# Side-chain chemistry at an antibody interface with toxin HicA

This site on toxin HicA, from the Terrabacteria group, places a cluster of arginines beside a patch of proline, aromatic and leucine side chains. A binder must therefore accommodate charged groups, which are costly to remove from water, next to a largely nonpolar surface. The structures and binding effects described here are model predictions, and experiments might show otherwise.

Target: MDNTLAKIRRNPRNVRFDDLRQVCDRYFGHPRQRGSHLFYRTPWQGEPLVNIQRIKGMAKPYQVRQVLKAIDKLVEELR

Starting antibody Fv: VH: QVQLVQSGAEVKKPGSSVKVSCKASGGIFLLYNFHWVRQAPGQGLEWIGRIVPLSGTTNYNQKFKGRATITADKSTSTAYMELSSLRSEDTAVYYCARAEEPNSDYMAYWGQGTLVTVSS VL: QIQLTQSPSSLSASVGDRVTITCSASSSVDYMYWYQQKPGKAPKAWIYYTDYLASGVPSRFSGSGSGTDYTLTISSLQPEDFATYYCQQDENYVVTFGGGTKVEIK

Computed backbone of the complex, before any changes:
């Protein structure tokens, strides 16, 4: 799981959706379906959001960046 | 290991208020939802509301909106529930509970309960 | 607020019986959670995200369901399983519980 996160951090513009979902599941729990998106709750209001969707097997770069910000925020608050 | 320790039992008169505390240890207080759930004698579980300590966001069961106030004190890792305008039907054991992760209100950890008795 | 209806409200069963408890939601929910409570004790987390067993829960317990209809099943009832079981939903940041199902020795 940490290896997948490291892979995503190295190349956030070219991320497989399944890899992104695996990381989201690890840090935020089980997703909730909202239309074409998988949504994960966070302990804060607003951005960064954890909201992802599959586009031809890939994740959208903006959503990857938001997820990485969310993980960084979560880890910092756990410190 | 997560522990939730609640304040002691209380006897109250109708029309008064009660404030129950729940001190959390063994986890990160700010990131997880805290819930208040009560159980009247011989009855089922009744959710009062929740708080996310980091944002201060609260949600309440409509039945208690206007009478219940849930707060959190980050410096003491303590959640509180205050119930005003008490009636005899508010006699119950009041539990605090904590979620395990942000994405759900799964109440993984429970306090020992606080009996609140409302009698004239 | 989403109402949860548990069935039955009580049941009597013998050790070794297969027991099924149902929980019906008034509208669709993504997940169901279950708690076990014994008299005089706080509830214990039992099943989360519909079908994951909480730590220490015996494998004879299982959860299933989707949408509005969810179940808790005990494959072979044991003496320590006599308790009251509650379902819970958390859709839209508002929690409700079912009315409970009391499992008693026949």
């Amino acid at each position: 799981m940490d290896n997948t996160l490291a892979k995503i951090r190295r190349n956030p513009r070219n991320v497989r959706f399944d890899d992104l979902r695996q990381v989201c599941d690890r840090y935020f729990g089980h997703p909730r379906q909202r239309g074409s998106h998988l949504f994960y709750r966070t302990p804060w209001q607003g951005e960064p959001l954890v909201n992802i969707q599959r586009i031809k097997g890939m994740a959208k770069p903006y959503q990857v960046r938001q997820v990485l910000k969310a993980i960084d925020k979560l880890v910092e608050e756990l410190r | 290991q997560v522990q939730l320790v609640q304040s002691g039992a209380e006897v109250k008169k109708p029309g008064s208020s009660v404030k129950v505390s729940c001190k959390a240890s063994g986890g990160i207080f700010l990131l997880y939802n805290f819930h208040w759930v009560r159980q009247a004698p011989g009855q089922g579980l009744e959710w009062i509301g929740r708080i996310v300590p980091l944002s201060g966001t609260t949600n309440y069961n409509q039945k208690f909106k206007g009478r219940a106030t849930i707060t959190a004190d980050k410096s003491t890792s303590t959640a509180y529930m205050e119930l005003s305008s008490l009636r005899s039907e508010d006699t119950a054991v009041y539990y605090c509970a904590r979620a395990e992760e942000p994405n759900s209100d799964y109440m993984a950890y429970w306090g020992q309960g606080t009996l609140v008795t409302v009698s004239s | 607020q989403i109402q949860l209806t548990q069935s039955p409200s009580s049941l009597s069963a013998s050790v070794g019986d297969r027991v099924t408890i149902t929980c019906s939601a008034s509208s669709s929910v993504d997940y169901m959670y279950w708690y076990q409570q014994k008299p005089g004790k706080a509830p214990k987390a039992w099943i989360y995200y519909t079908d994951y067993l909480a730590s220490g829960v015996p494998s004879r317990f299982s959860g299933s369901g989707s949408g509005t209809d969810y179940t808790l099943t005990i494959s072979s009832l044991q003496p320590e399983d006599f308790a009251t079981y509650y379902c819970q939903q958390d859709e839209n940041y508002v929690v409700t519980f079912g009315g409970g199902t009391k499992v008693e020795i026949k």

Numbering is sequential along each chain, and numbered residues without a heavy-chain or light-chain label belong to the target. Each design mutates the incumbent, the best design so far, and is compared with it.

## Design 1

Bearing heavy-chain L30I/L54S and light-chain Y33F, the binder is predicted to bind less strongly. Heavy-chain Leu54 rests against Pro43 and Glu77, whereas the other mutated residues only graze the target. Serine plausibly gives up that nonpolar cover, but the variant cannot be placed reliably.

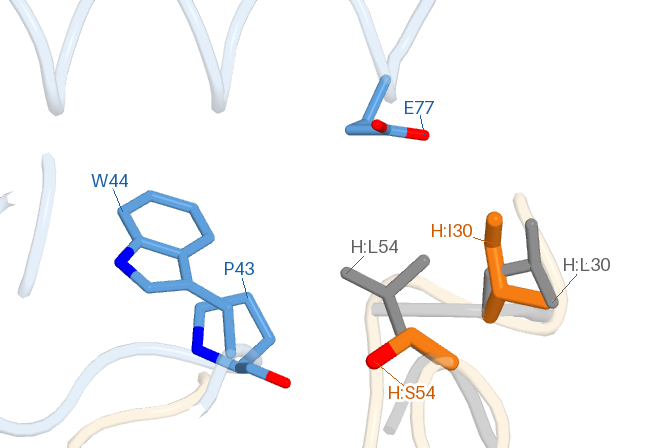
Heavy-chain L30I/L54S overlaid on the incumbent's pose near Pro43, Trp44 and Glu77, with old side chains gray, new ones orange and target residues blue. Each close-up shows one of several predicted models, with close polar atoms joined by dashes; only those that persist from model to model count as bonds in the text.

## Design 2

In the heavy-chain S55W/P102L variant, predicted recognition is essentially intact. The tryptophan reaches Pro43, Trp44, Lys73, Leu74 and Glu77, and the leucine meets Pro43, where their predecessors make only glancing contact. However, heavy-chain Val52 and Leu54 lose Pro43, so gains and losses may cancel. The incumbent stays.

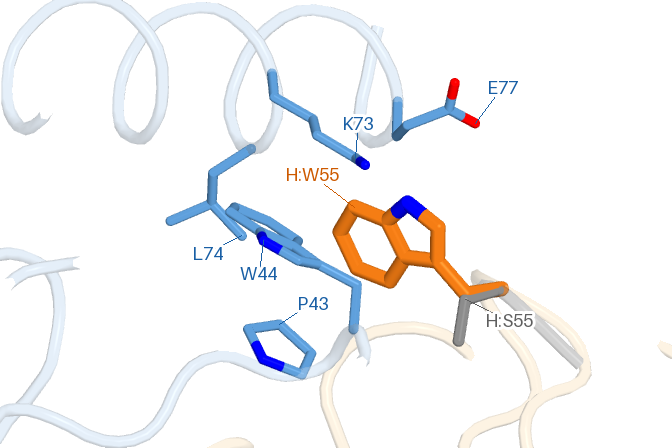
Heavy-chain S55W near Pro43, Trp44, Lys73, Leu74 and Glu77, with the old binder overlaid on the new pose.

## Design 3

The modelled interaction between the target and the heavy-chain I28N/V52Y, light-chain Y49D variant suffers greatly. The original residues contact Leu78, Pro43 and His30, respectively. No dependable structure emerges, although tyrosine may crowd Pro43 while the small polar replacements sacrifice packing.

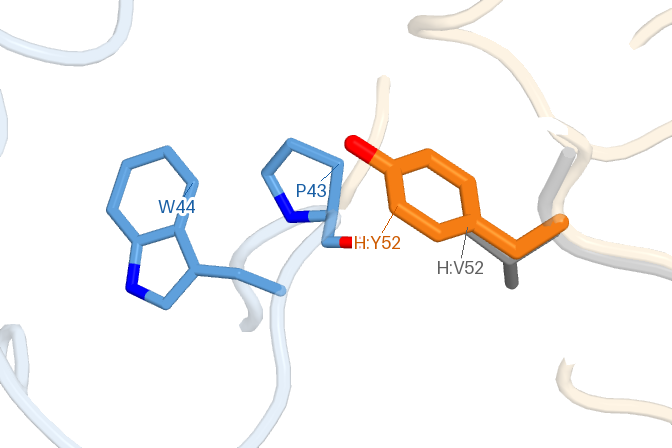
Heavy-chain V52Y overlaid on the incumbent's pose beside Pro43 and Trp44.

## Design 4

It seems from the prediction that the heavy-chain N103S, light-chain Y31I/Y49S variant binds far less strongly than the incumbent. Heavy-chain Asn103 hydrogen-bonds to the Arg41 backbone and light-chain Tyr31 to that of Pro31, while both mutated tyrosines lie against His30. The new arrangement is uncertain, but removing their rings probably uncovers the histidine.

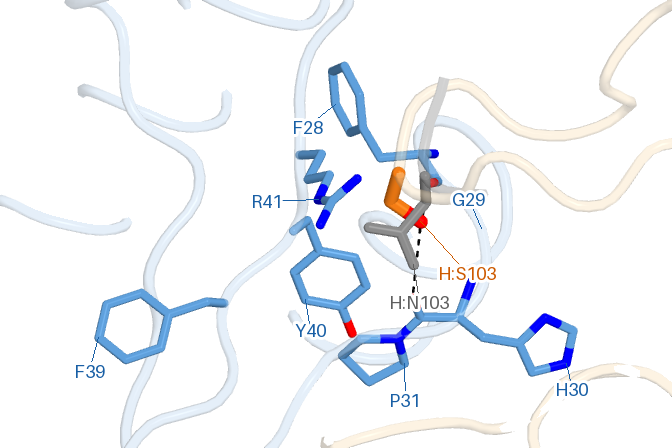
Heavy-chain N103S near Phe28, His30 and Arg41.

## Design 5

For this binder, heavy-chain N103L/D105N with light-chain Y93D is expected to hinder binding severely. The original residues engage Arg41 through a backbone hydrogen bond, a salt bridge and packing, respectively. Leucine has no polar side-chain group and asparagine no charge, which may explain the loss, though the complex is poorly defined.

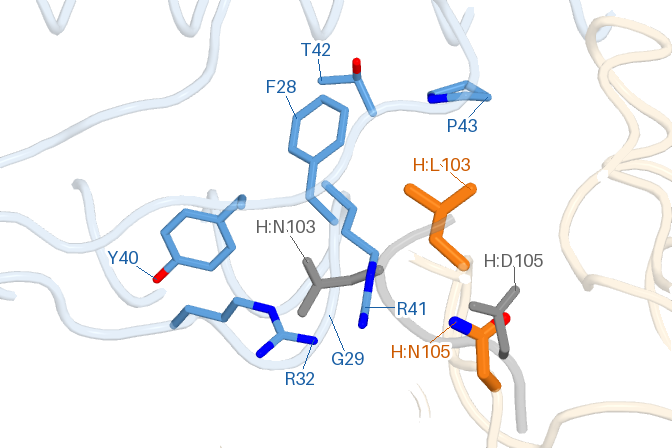
Heavy-chain N103L/D105N near Phe28, Arg32, Arg41 and Pro43.

## Design 6

Under heavy-chain L30R and light-chain Y33D/Y49E, computed affinity moves sharply downward. Light-chain Tyr49 lies against His30, while the other original residues merely brush Glu77 and Arg32. No trustworthy geometry results. The new charges look complementary, but may shed water without forming good ion pairs.

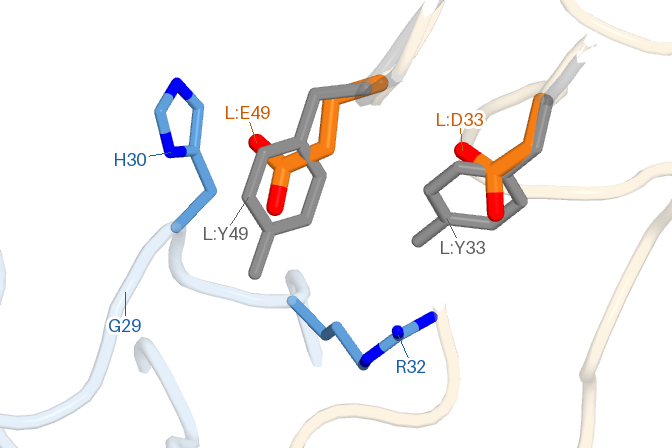
Light-chain Y33D/Y49E overlaid on the incumbent's pose near Gly29, His30 and Arg32.

## Design 7

Bearing heavy-chain S55T/N103W, the binder is predicted to bind more strongly. Heavy-chain Trp103 exchanges the asparagine's hydrogen bond to the Arg41 backbone for one to the Tyr27 backbone, and settles against Phe28, Pro43 and Leu74. Indole appears well suited here, combining a broad nonpolar face with a hydrogen-bond donor. Where serine scarcely reaches Pro43, heavy-chain Thr55 both contacts it and hydrogen-bonds to its backbone. Either mutation could contribute, and both carry forward.

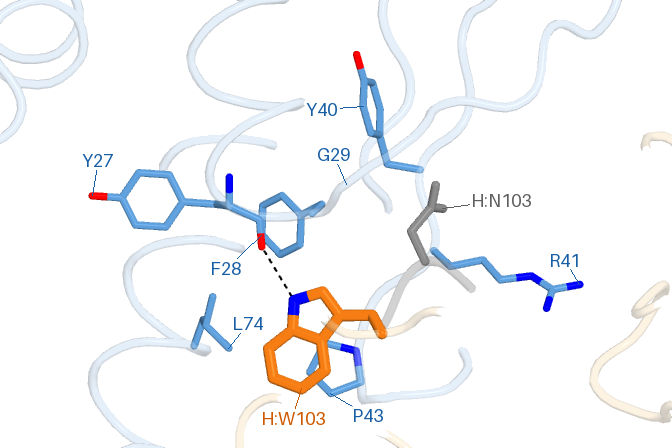
Heavy-chain N103W among Tyr27, Phe28, Arg41, Pro43 and Leu74.

## Design 8

In the heavy-chain T57V/A108G, light-chain D30S variant, modelled recognition is better. Valine sits against Gln45, which threonine only skims in the incumbent, and light-chain Tyr49 gains a hydrogen bond to His30. Yet light-chain Ser30, while still touching Arg32, gives up salt bridges to Arg32 and Arg34, and heavy-chain position 108 has no steady contact before or after. The contacts thus explain the gain only partly. All three mutations are retained.

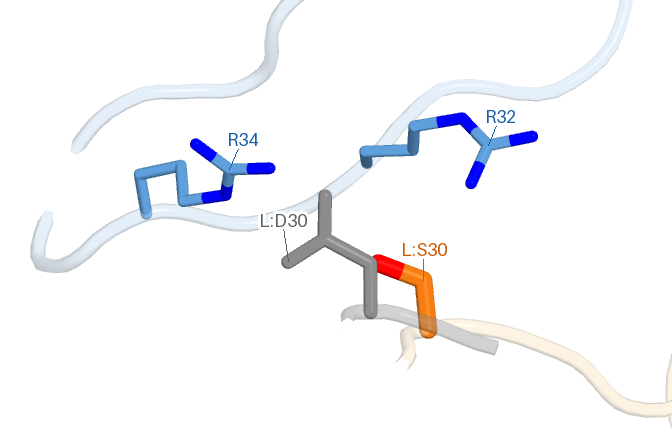
Light-chain D30S beside Arg32 and Arg34.

## Design 9

The predicted interaction between the target and the heavy-chain L31Y/W103L/D105Y variant suffers badly. These mutations replace a leucine touching Leu78, the indole bonded to Tyr27 and the carboxylate paired with Arg41. Losing both polar anchors is a plausible cause, although the binding mode is unresolved.

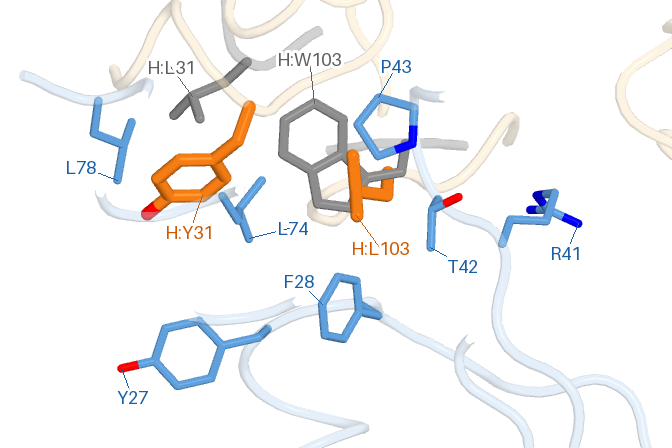
Heavy-chain L31Y/W103L near Tyr27, Phe28, Pro43, Leu74 and Leu78.

## Design 10

It seems that the heavy-chain V52I/N59F, light-chain Y49Q variant, as modelled, binds far less strongly than the incumbent. Isoleucine still meets Pro43, phenylalanine remains marginal to Gln45, and glutamine preserves both packing and hydrogen bonding with His30. The contacts do not explain this loss.

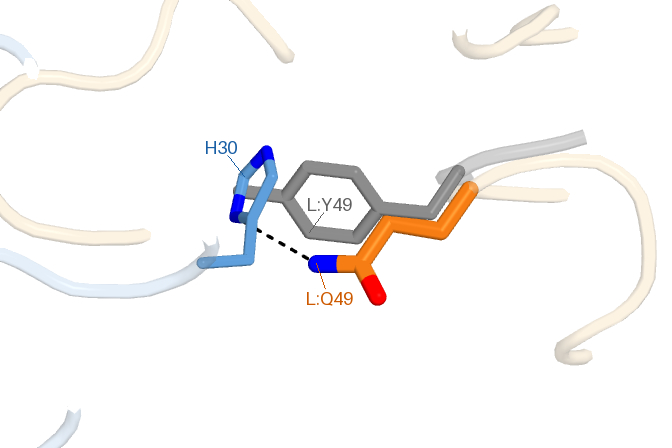
Light-chain Y49Q beside His30.

## Design 11

For this binder, heavy-chain V52F/V57I is predicted to hinder binding greatly. Phenylalanine keeps contact with Pro43, but isoleucine only brushes Gln45. Nearby, heavy-chain Leu54 loses Pro43 and Leu78, and heavy-chain Thr55 loses its hydrogen bond. The added bulk may prevent this loop, CDR-H2, from seating closely.

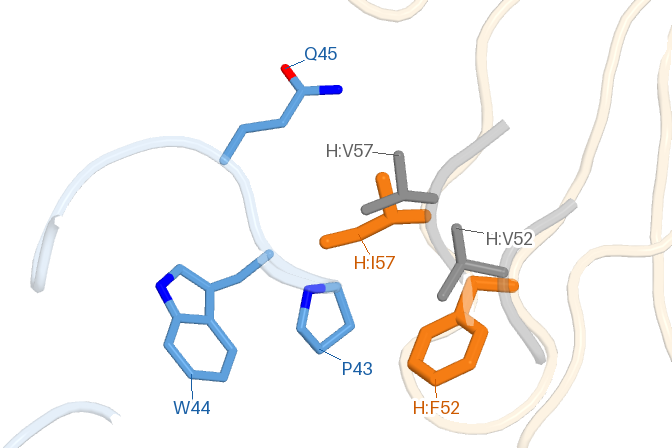
Heavy-chain V52F/V57I beside Pro43, Trp44 and Gln45.

## Design 12

Under light-chain Y31M/Y93E, computed affinity hardly moves. Methionine forfeits the hydrogen bond to the Pro31 backbone but lies along His30 and Arg32, and glutamate maintains the contact with Arg41. Light-chain Tyr33 gains a hydrogen bond to Arg32 as light-chain Tyr49 loses its bond to His30, suggesting an even exchange. The incumbent stays.

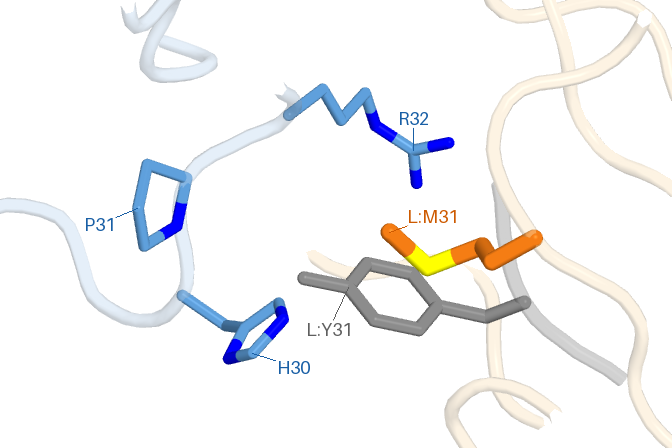
Light-chain Y31M beside His30, Pro31 and Arg32.

## Design 13

Bearing heavy-chain L54M/W103I and light-chain D90Y, the binder is expected to bind much less strongly. Tyrosine cannot reproduce the salt bridges from light-chain Asp90 to Arg32 and Arg41. The indole also disappears, as does the leucine spanning Pro43, Glu77 and Leu78. Both halves of the site are probably disturbed, but no reliable structure confirms this.

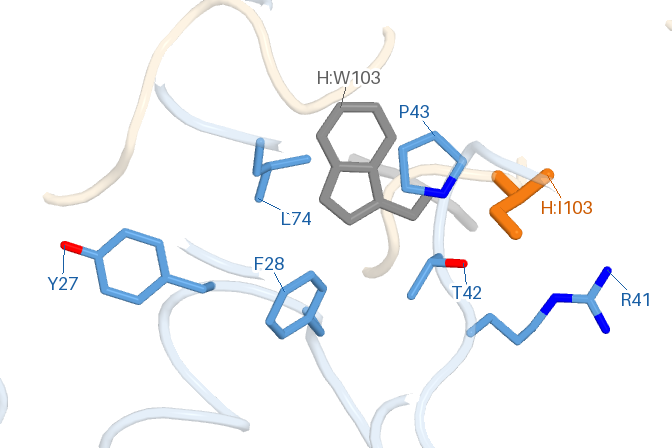
Heavy-chain W103I near Tyr27, Phe28, Pro43 and Leu74.

## Design 14

In the heavy-chain E101Y/W103M variant, predicted recognition is poorer. Methionine retains Phe28 and Pro43 and adds Arg41 and Thr42, but lacks the Leu74 contact and the Tyr27 hydrogen bond, so a flexible chain may substitute incompletely for indole. The tyrosine also loses the glutamate's faint contact with His30, and light-chain Tyr49 no longer hydrogen-bonds there.

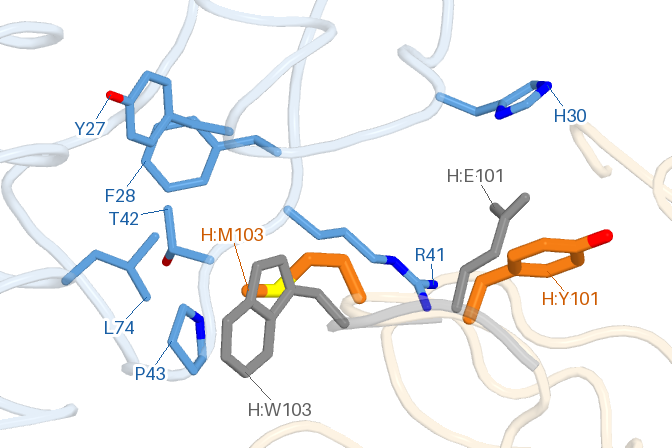
Heavy-chain E101Y/W103M near Tyr27, Phe28, His30, Pro43 and Leu74.

## Design 15

The computed interaction between the target and the heavy-chain L54K/W103L, light-chain N92R variant suffers severely. Lysine makes none of its predecessor's contacts, and neighbouring residues loosen around Pro43. Heavy-chain Leu103 touches Arg41, Thr42 and Pro43 but misses Tyr27, Phe28 and Leu74. Light-chain Arg92 approaches Arg34, probably adding repulsion to the lost packing.

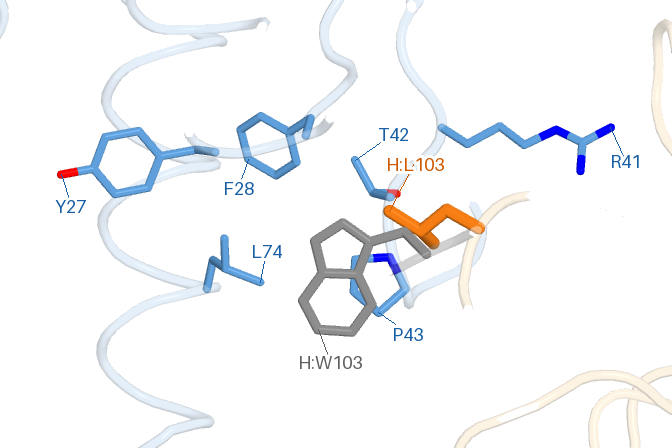
Heavy-chain W103L near Tyr27, Phe28, Arg41, Pro43 and Leu74.

## Design 16

It seems from the model that the heavy-chain E100G, light-chain Y52K/N92D variant binds more strongly than the incumbent. Light-chain Asp92 forms a salt bridge with Arg34, whereas the asparagine only grazes Arg41. The lysine lightly touches His30, and heavy-chain position 100 remains without steady contact. The ion pair is the most visible explanation, though its effect is not isolated. All three mutations carry forward.

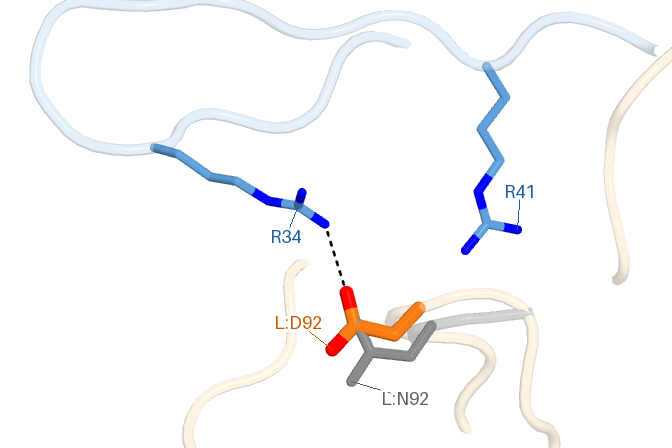
Light-chain N92D near Arg34 and Arg41.

## Design 17

For this binder, heavy-chain V52F/T55S with light-chain S30D is predicted to hinder binding. The binder shifts, with phenylalanine meeting Trp44 and Gln45 instead of Pro43. Serine loses the threonine's bond to the Pro43 backbone, and heavy-chain Trp103 loses Pro43 and its bond to Tyr27. The restored aspartate pairs with Arg34, apparently without compensating.

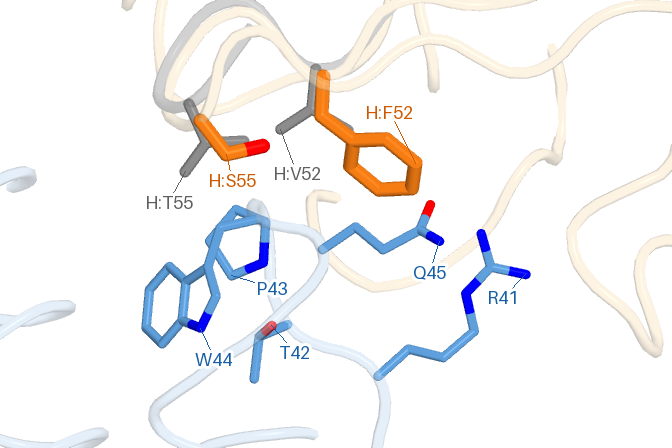
Heavy-chain V52F/T55S near Pro43, Trp44 and Gln45, with the old binder overlaid on the new pose.

## Design 18

Under heavy-chain V57A and light-chain E91D/Y93E, predicted affinity moves steeply downward. Alanine scarcely reaches Gln45, and light-chain Asp91 keeps the salt bridge to Arg34 but loses that to Arg32. Light-chain Glu93 largely withdraws from Arg41, which now lies near the like charge of heavy-chain Arg50. Since Y93E is tolerated in design 12, the shortened side chains may matter more, although the context differs.

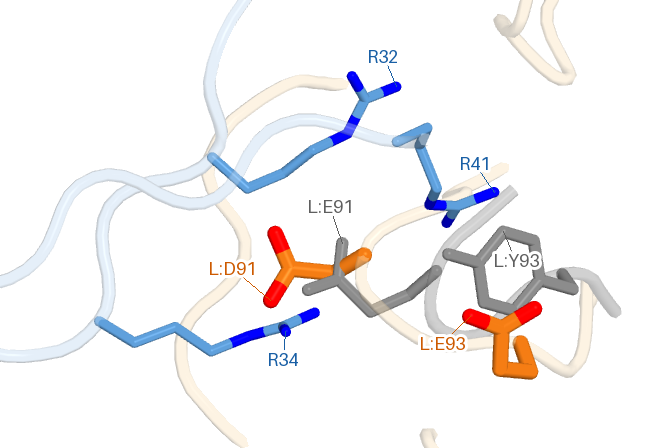
Light-chain E91D/Y93E near Arg32, Arg34 and Arg41.

## What the target asks of a binder

Design 16 is the best overall, with far better predicted binding than the start. It carries heavy-chain S55T/T57V/E100G/N103W/A108G and light-chain D30S/Y52K/N92D.

Final sequence: VH: QVQLVQSGAEVKKPGSSVKVSCKASGGIFLLYNFHWVRQAPGQGLEWIGRIVPLTGVTNYNQKFKGRATITADKSTSTAYMELSSLRSEDTAVYYCARAGEPWSDYMGYWGQGTLVTVSS VL: QIQLTQSPSSLSASVGDRVTITCSASSSVSYMYWYQQKPGKAPKAWIYYTDKLASGVPSRFSGSGSGTDYTLTISSLQPEDFATYYCQQDEDYVVTFGGGTKVEIK

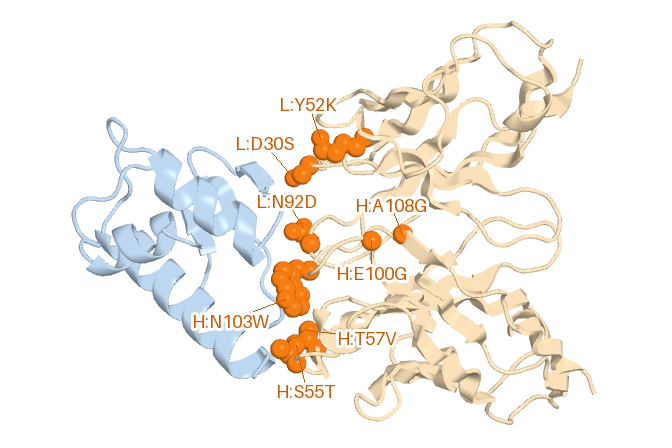
The final complex, with the target pale blue, the binder pale orange and side chains that differ from the start as orange spheres.

Because the mutations come in groups, preferences at single positions remain inferences. On the nonpolar patch, the predictions favor heavy-chain Trp103, which covers Phe28, Pro43 and Leu74 while bonding to the Tyr27 backbone. Around Pro43 and Gln45 they favor the modestly sized heavy-chain Val52, Leu54, Thr55 and Val57, with heavy-chain Leu31 against Leu78.

Opposite Arg32, Arg34 and Arg41, they favor well-placed carboxylates: heavy-chain Asp105 and light-chain Asp90, Glu91 and Asp92. Not every salt bridge is needed, since serine serves at light-chain position 30. Light-chain Tyr49 is favored against His30, whereas light-chain Tyr31 and Tyr93 tolerate joint replacement by methionine and glutamate.

The predictions argue against enlarging heavy-chain Val52, making heavy-chain Leu54 polar, replacing the indole with an aliphatic side chain, removing the central carboxylates or bringing positive charge beside Arg34.